# Reading a nanobody interface on a ParB/Sulfiredoxin domain-containing protein

The binder covers a surface made of the target's N-terminal tail, neighboring strands and loops, and its C-terminal helix. The target is a ParB/Sulfiredoxin domain-containing protein, possibly a single domain of it, and the binder is a 121-residue nanobody. All structures and binding outcomes here are computed predictions, not measurements.

Target sequence: MGKTYSVDALLDLTRNTPVVDFDLKRVTWMIDDDYDVKRMRAADISVPIIVTQLPTGEWVTLDGYHRVIKAAWQEKRKTIPAKIVTPQMLKTL

Starting nanobody: EVQLVESGGGLVQPGGSLRLSCAASGSVSNILKEAWYRQAPGKGRELVAGIYLGILTDYADSVKGRFTISRDNAKNTLYLQMNSLRPEDTAVYYCAFLKYNLRSGRLKEYWGQGTLVTVSS

Folding the sequences together gives this model.
């Protein structure tokens, strides 16, 4: 019995989480060059991404992968609005 | 994929101790949460103890001071040391991991099959 969390669960988890300007360099390392171009072009980069920092120190994008690609590669932004998932928040999952 | 196998359950008298083990195999990277849950007969599954992002450790109020969660990174094994056991600790104990998959960008829970702990005089 394994549960896969949907975007709706992440949105609910972060509904009261502050939005911060987040350094895109922290998450561009995970971009694969075979991404879906149509989804990237349709992405709304004003919608906060959801990120967390792994125990090993890397940042990962939990939601907003195509928003990261668009903001970094198409729009040449240095930052993107983001909500950060903390250890305390993970207790509710 | 990761596979979790619990062991260490058994019959023990009140006041006794047991150490549960959760051996993890397969892809054990990118773990956001590692936890022990338990389910007593006729009750829902409840959180016992968890380690969150490797930083925060937390316990259910009913087990604080008696149970200790820990991890051996070399063995990829999660432990639950249970001391001062009480009859109300009788349950099937499960370990669970919340893992982030870098390729899919999704979070998935993985569960073991459980190990029975019976605390009876």
């Amino acid at each position: 019995m394994g549960k896969t969390y949907s975007v709706d669960a992440l949105l609910d988890l972060t509904r009261n989480t502050p939005v911060v300007d987040f350094d895109l360099k922290r998450v561009t390392w995970m971009i694969d060059d075979d991404y879906d171009v149509k989804r990237m072009r349709a992405a709304d980069i004003s919608v906060p991404i959801i990120v967390t920092q792994l125990p090993t120190g890397e940042w990962v994008t939990l939601d907003g992968y195509h928003r990261v690609i668009k903001a970094a590669w198409q729009e040449k932004r240095k930052t993107i609005p983001a909500k950060i998932v903390t250890p305390q928040m993970l207790k509710t999952l | 994929e990761v596979q979790l196998v619990e062991s260490g359950g058994g019959l023990v008298q009140p006041g006794g101790s047991l150490r549960l083990s959760c051996a993890a195999s397969g892809s054990v990277s990118n773990i956001l949460k590692e936890a022990w849950y338990r389910q007593a007969p006729g009750k829902g599954r409840e959180l016992v103890a968890g380690i969150y992002l490797g930083i925060l450790t937390d316990y259910a109020d009913s087990v604080k001071g008696r149970f200790t969660i820990s991890r051996d990174n070399a063995k990829n094994t999660l432990y639950l040391q249970m001391n001062s056991l009480r009859p109300e600790d009788t349950a099937v104990y499960y370990c669970a991991f919340l893992k982030y998959n870098l390729r899919s960008g999704r979070l998935k829970e993985y569960w073991g099959q459980g190990t029975l702990v019976t605390v009876s005089s």

Residues are numbered sequentially along each chain, not by an antibody scheme. Every mutation is in the nanobody, and each round is built on and compared with the best design so far.

## The three binding loops and the target's hydrophobic surface

Problem 1. What follows from combining Leu53Ile in CDR2 with Leu98Asn in CDR3?

Solution. Predicted affinity decreases sharply. Leu53 originally rests against target Thr86, Pro87 and Leu90, and Leu98 against target Tyr5. The variant cannot be placed reliably, so its contacts are unknown. Either the altered branching or the new polar group could be responsible.

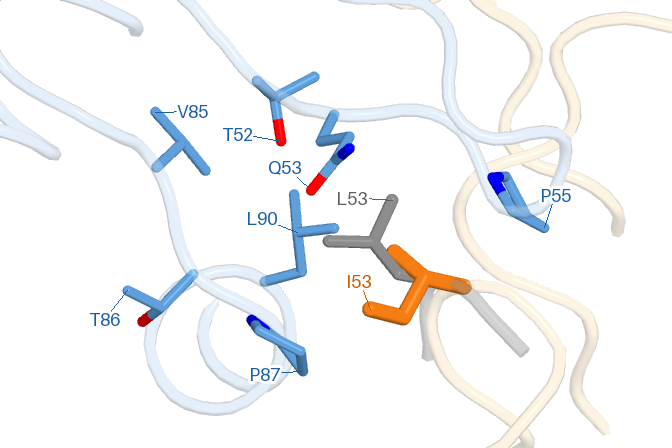
Leu53Ile overlaid on the earlier pose near target Thr86, Pro87 and Leu90, with the old side chain gray, the new one orange and target residues blue. Only one of the repeated predictions is pictured each time, with dashes for its possible hydrogen bonds; the text counts only contacts that most of the models share.

Problem 2. How does Leu32Ile in CDR1 fare?

Solution. The modelled interaction gets weaker. Leucine touches target Thr52, whereas isoleucine touches Leu90 instead. A new salt bridge between nanobody Arg103 and target Asp34 does not compensate. The two side chains are isomers, so shape probably matters here.

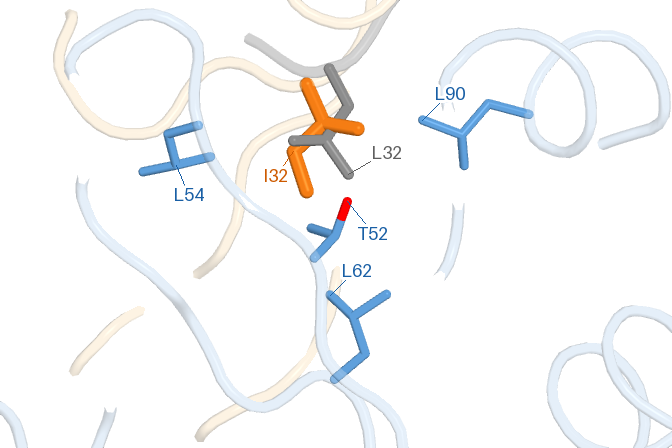
Leu32Ile with target Thr52, Leu54, Leu62 and Leu90.

Problem 3. What does Leu32Phe do at the same position?

Solution. It is predicted to impair binding severely. No dependable arrangement of the complex emerges. The rigid ring may be too large for the space leucine fills beside target Thr52.

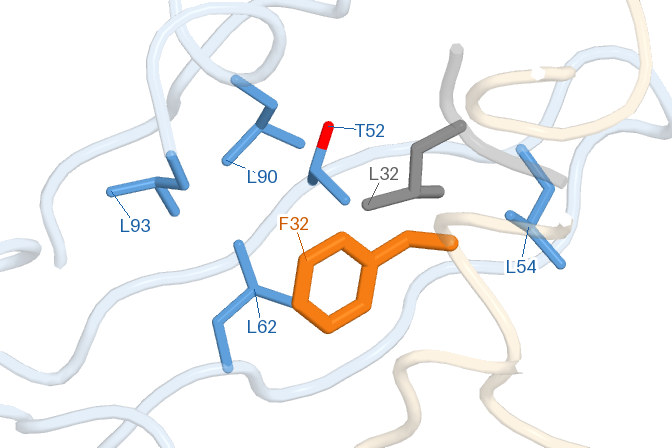
Leu32Phe with target Thr52, Leu54, Leu62, Leu90 and Leu93.

## CDR2 and the C-terminal helix

Problem 4. What is the effect of Asp58Val in CDR2?

Solution. The modelled interface deteriorates greatly. Aspartate lies against target Lys91 and forms a salt bridge with it. Valine keeps the contact but has no charge, which suggests that the ion pair is what counts.

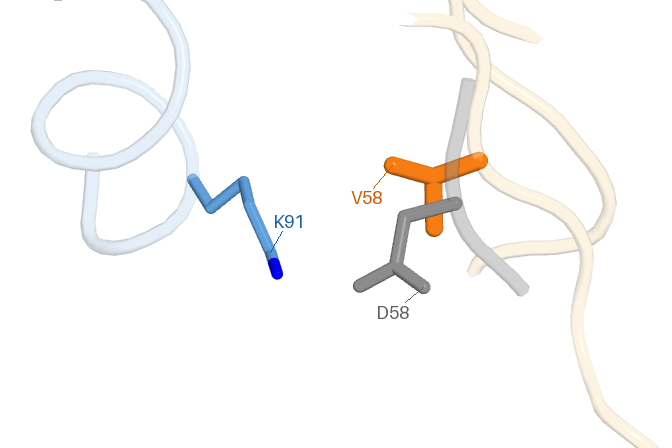
Asp58Val beside target Lys91.

Problem 5. How does Asp58Tyr compare?

Solution. This variant is a far poorer predicted binder, and its position on the target is uncertain. Tyrosine can form hydrogen bonds, but it lacks aspartate's charge for pairing with target Lys91.

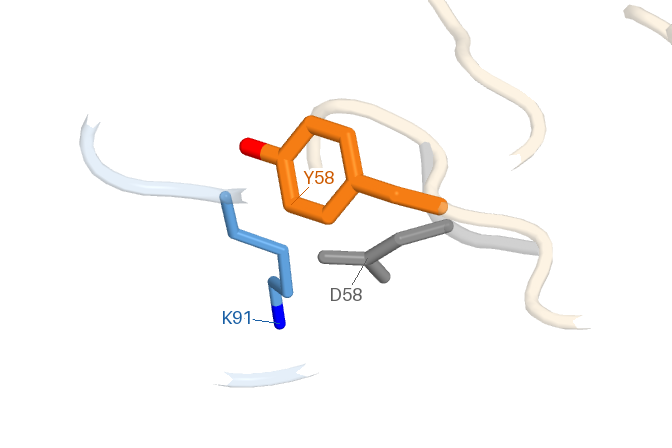
Asp58Tyr overlaid on the earlier pose beside target Lys91.

Problem 6. What comes of Ile55Leu in CDR2?

Solution. Predicted affinity is essentially unchanged, and Ile55 stays. Both side chains meet target Pro87, whose nonpolar ring appears to accept either shape.

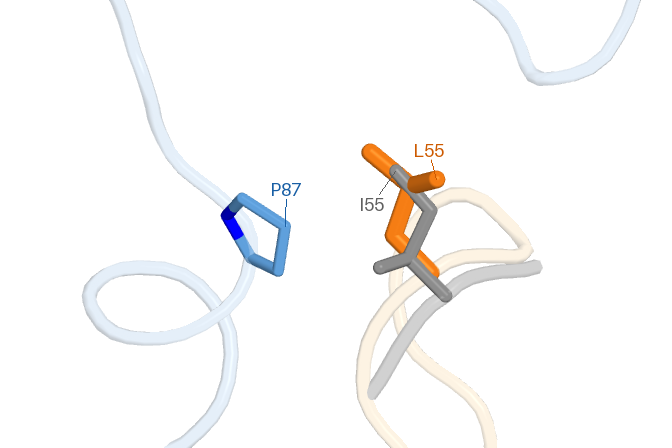
Ile55Leu beside target Pro87.

## Contacts around Leu54, Lys91 and the chain ends

Problem 7. What happens with Asn30Ala in CDR1?

Solution. It is predicted to improve binding, and the variant becomes the best design so far. Both residues contact target Leu54. A methyl group plausibly suits that hydrophobic neighbor better than a polar amide does.

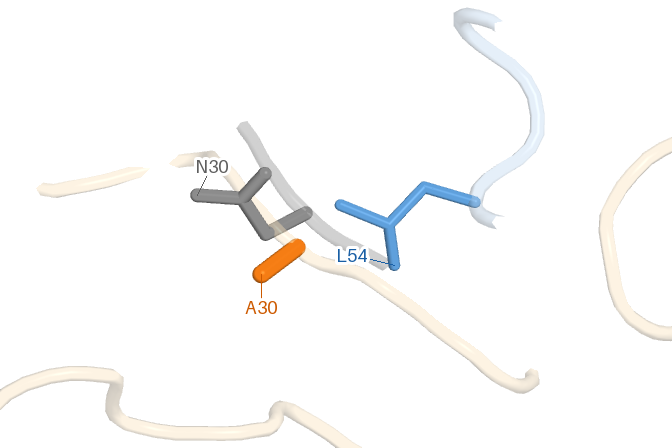
Asn30Ala beside target Leu54.

Problem 8. With Ala30 in place, how does Asp58Tyr fare?

Solution. The modelled interaction gets much weaker. This time tyrosine is seen lying against target Lys91, and nanobody Arg45 gains a contact with target Met1. Neither appears to make up for the missing salt bridge.

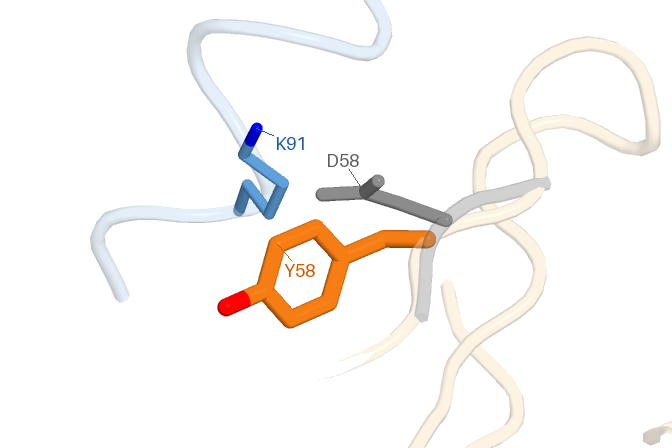
Asp58Tyr beside target Lys91.

Problem 9. What results from Gly54Gln in CDR2 together with Glu109Lys in CDR3?

Solution. Predicted affinity falls steeply, and the complex cannot be modelled with confidence. Beforehand, Gly54 only grazes target Pro55. Glu109 contacts target Lys3 and Tyr5, hydrogen bonding to Tyr5 and, backbone to backbone, to Lys3. Reversing its charge beside a lysine is a plausible cause, but the two mutations are not separated.

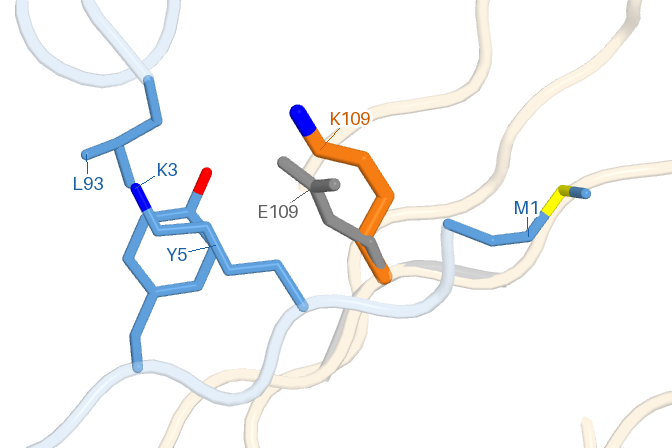
Glu109Lys overlaid on the earlier pose near target Met1, Lys3, Tyr5 and Leu93.

Problem 10. What does Ala30Val in CDR1 do?

Solution. The modelled interface deteriorates, so Ala30 stays. Valine keeps target Leu54 and reaches Val60, while nanobody Leu98 gains target Leu93. However, nanobody Tyr100 loses Val60, and Glu109 no longer lies snugly against target Tyr5. The extra bulk seems to unsettle CDR3.

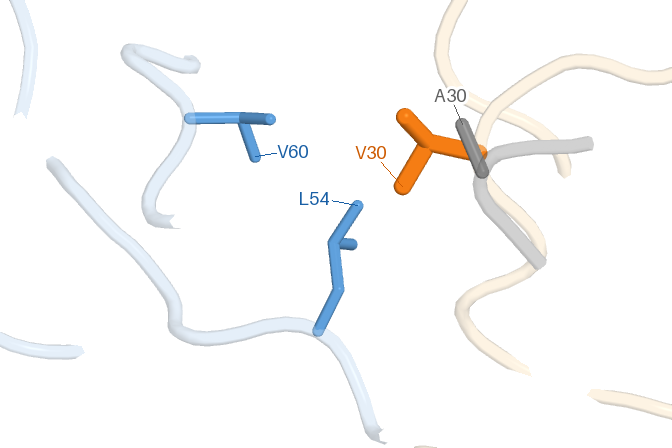
Ala30Val with target Leu54 and Val60.

Problem 11. How does Asp58Trp in CDR2 perform?

Solution. It gives a poorer predicted binder. Tryptophan touches target Lys91 without a salt bridge, and nanobody Leu56 loses its own Lys91 contact. The contacts do not explain why the penalty is milder than with valine or tyrosine.

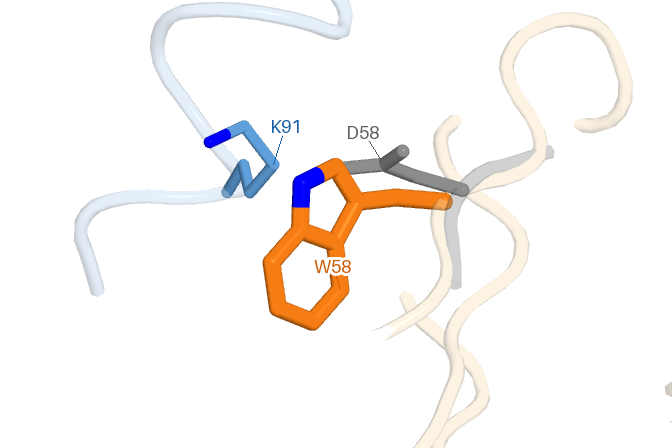
Asp58Trp beside target Lys91.

Problem 12. What is the consequence of Lys33Leu in CDR1?

Solution. The mutation is predicted to impair binding greatly, and it leaves no trustworthy model of the complex. Lys33 hydrogen bonds to the backbone of Leu93, the target's last residue. Leucine's side chain cannot do so, and it also lacks a positive charge that may suit the chain's end.

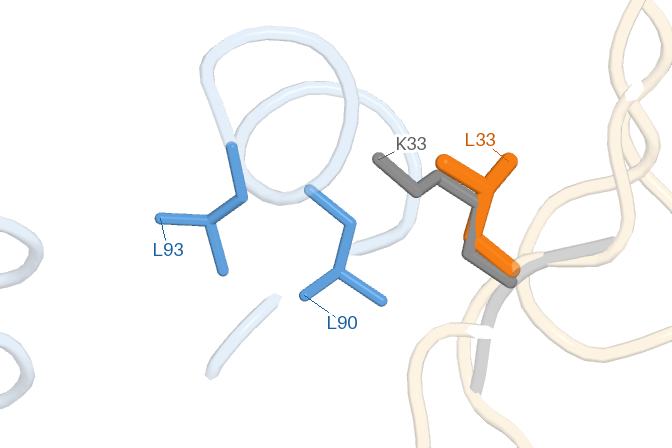
Lys33Leu overlaid on the earlier pose near target Leu90 and Leu93.

## CDR3 and the surface around Leu62 and Tyr65

Problem 13. What do Gly105Arg and Lys108Arg, both in CDR3, do together?

Solution. Predicted affinity increases, and both are carried forward. Gly105 scarcely reaches target Leu62, whereas Arg105 lies against Met30 and Tyr65. Lys108 only brushes target Gly2, Lys3 and Thr4, whereas Arg108 settles against Thr4. Arginine's long chain and flat tip offer ample surface, though neither mutation can be credited alone.

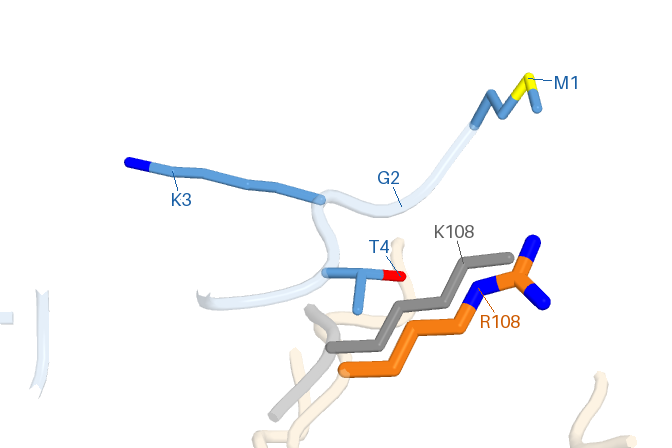
Lys108Arg with target Met1, Gly2, Lys3 and Thr4.

Problem 14. What follows from Arg105Ile in CDR3?

Solution. The modelled interaction gets weaker, so Arg105 stays. Isoleucine keeps target Tyr65 but loses Met30. A shorter, branched side chain may cover this patch less well.

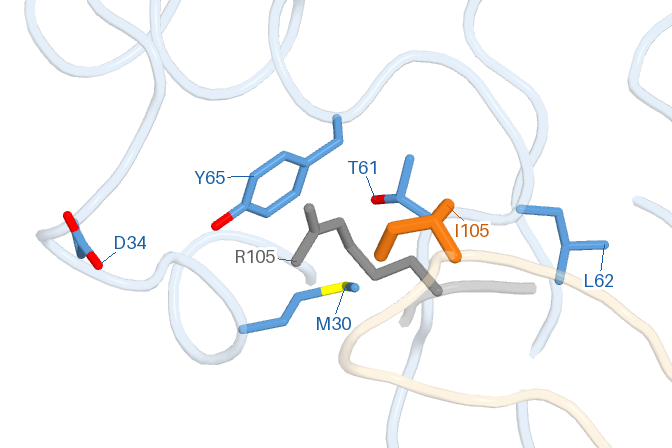
Arg105Ile with target Met30, Asp34, Thr61, Leu62 and Tyr65.

Problem 15. How does Tyr100Phe in CDR3 fare?

Solution. The modelled interface improves, and this becomes the best design so far. Tyrosine touches target Met30, Val60, Thr61 and Leu62 and hydrogen bonds to the Thr61 backbone. Phenylalanine gives up that bond and Met30 but keeps the rest. Lost contacts do not explain a gain, but perhaps this largely nonpolar site prefers a ring without a hydroxyl.

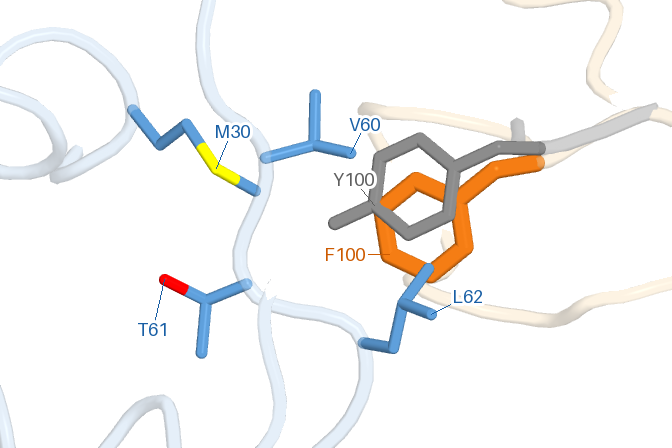
Tyr100Phe with target Met30, Val60, Thr61 and Leu62.

Problem 16. What happens when Gly54Gln in CDR2 accompanies Arg105Phe in CDR3?

Solution. Predicted affinity stays about level, and neither mutation is kept. Gln54 makes fuller contact with target Pro55 than glycine does. Arg105 touches only target Tyr65 in the current model, and Phe105 adds Met30, while nanobody Trp111 loses its close fit against target Met1. The effects may be neutral or may cancel. The tolerance of Gln54 here points toward Glu109Lys as the trouble in round 9, without proving it.

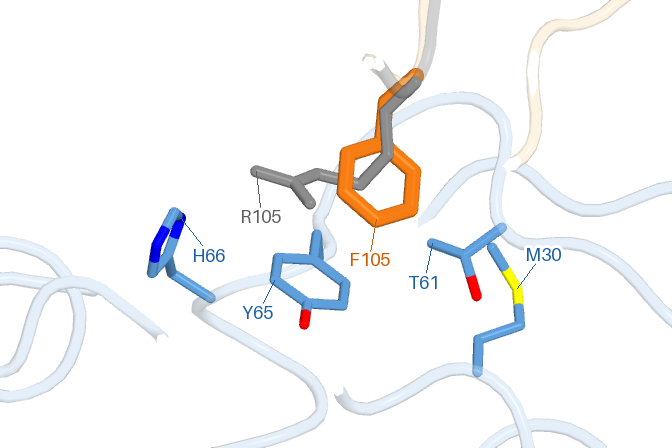
Arg105Phe with target Met30, Thr61, Tyr65 and His66.

## The whole interface

The best design overall comes from round 15 and carries Asn30Ala, Tyr100Phe, Gly105Arg and Lys108Arg. It is a far better predicted binder than the starting nanobody, and its interface is modelled with confidence.

Final nanobody: EVQLVESGGGLVQPGGSLRLSCAASGSVSAILKEAWYRQAPGKGRELVAGIYLGILTDYADSVKGRFTISRDNAKNTLYLQMNSLRPEDTAVYYCAFLKFNLRSRRLREYWGQGTLVTVSS

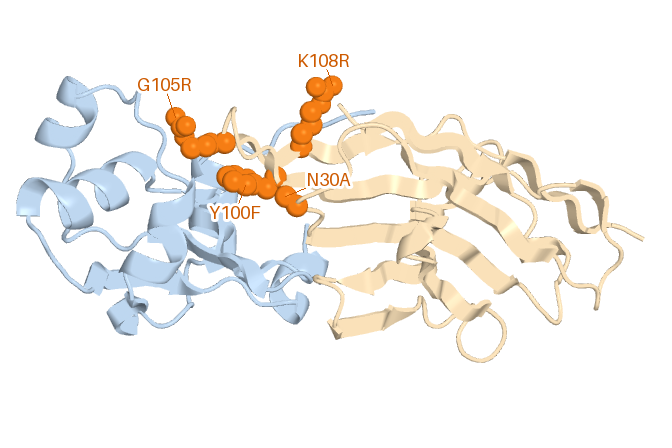
The whole final complex, with the target pale blue, the nanobody pale orange and the side chains that differ from the start as orange spheres.

At the target's C-terminal end, the predictions favor two polar anchors: nanobody Asp58 paired with target Lys91, and nanobody Lys33 bonded to the Leu93 backbone. Nanobody Tyr52, Leu53 and Leu56 cover the helix around target Pro87, and position 55 accepts isoleucine or leucine.

On the strands, they favor carefully sized nonpolar side chains: alanine at nanobody position 30 against target Leu54, leucine at 32 against Thr52, and phenylalanine at 100 against Val60, Thr61 and Leu62. Beside target Tyr65, position 105 seems to suit a long or flat side chain, with arginine retained.

Along the target's N-terminal tail, the favored design keeps backbone hydrogen bonds from nanobody Leu107 and Glu109 to target Tyr5 and Lys3, with Leu98 against Tyr5 and Arg108 against Thr4.

The predictions disfavor uncharged replacements for Asp58, leucine at 33, isoleucine or phenylalanine at 32, valine at 30 and isoleucine at 105. They also argue against Leu53Ile with Leu98Asn, and Gly54Gln with Glu109Lys, although that evidence applies only to the pairs.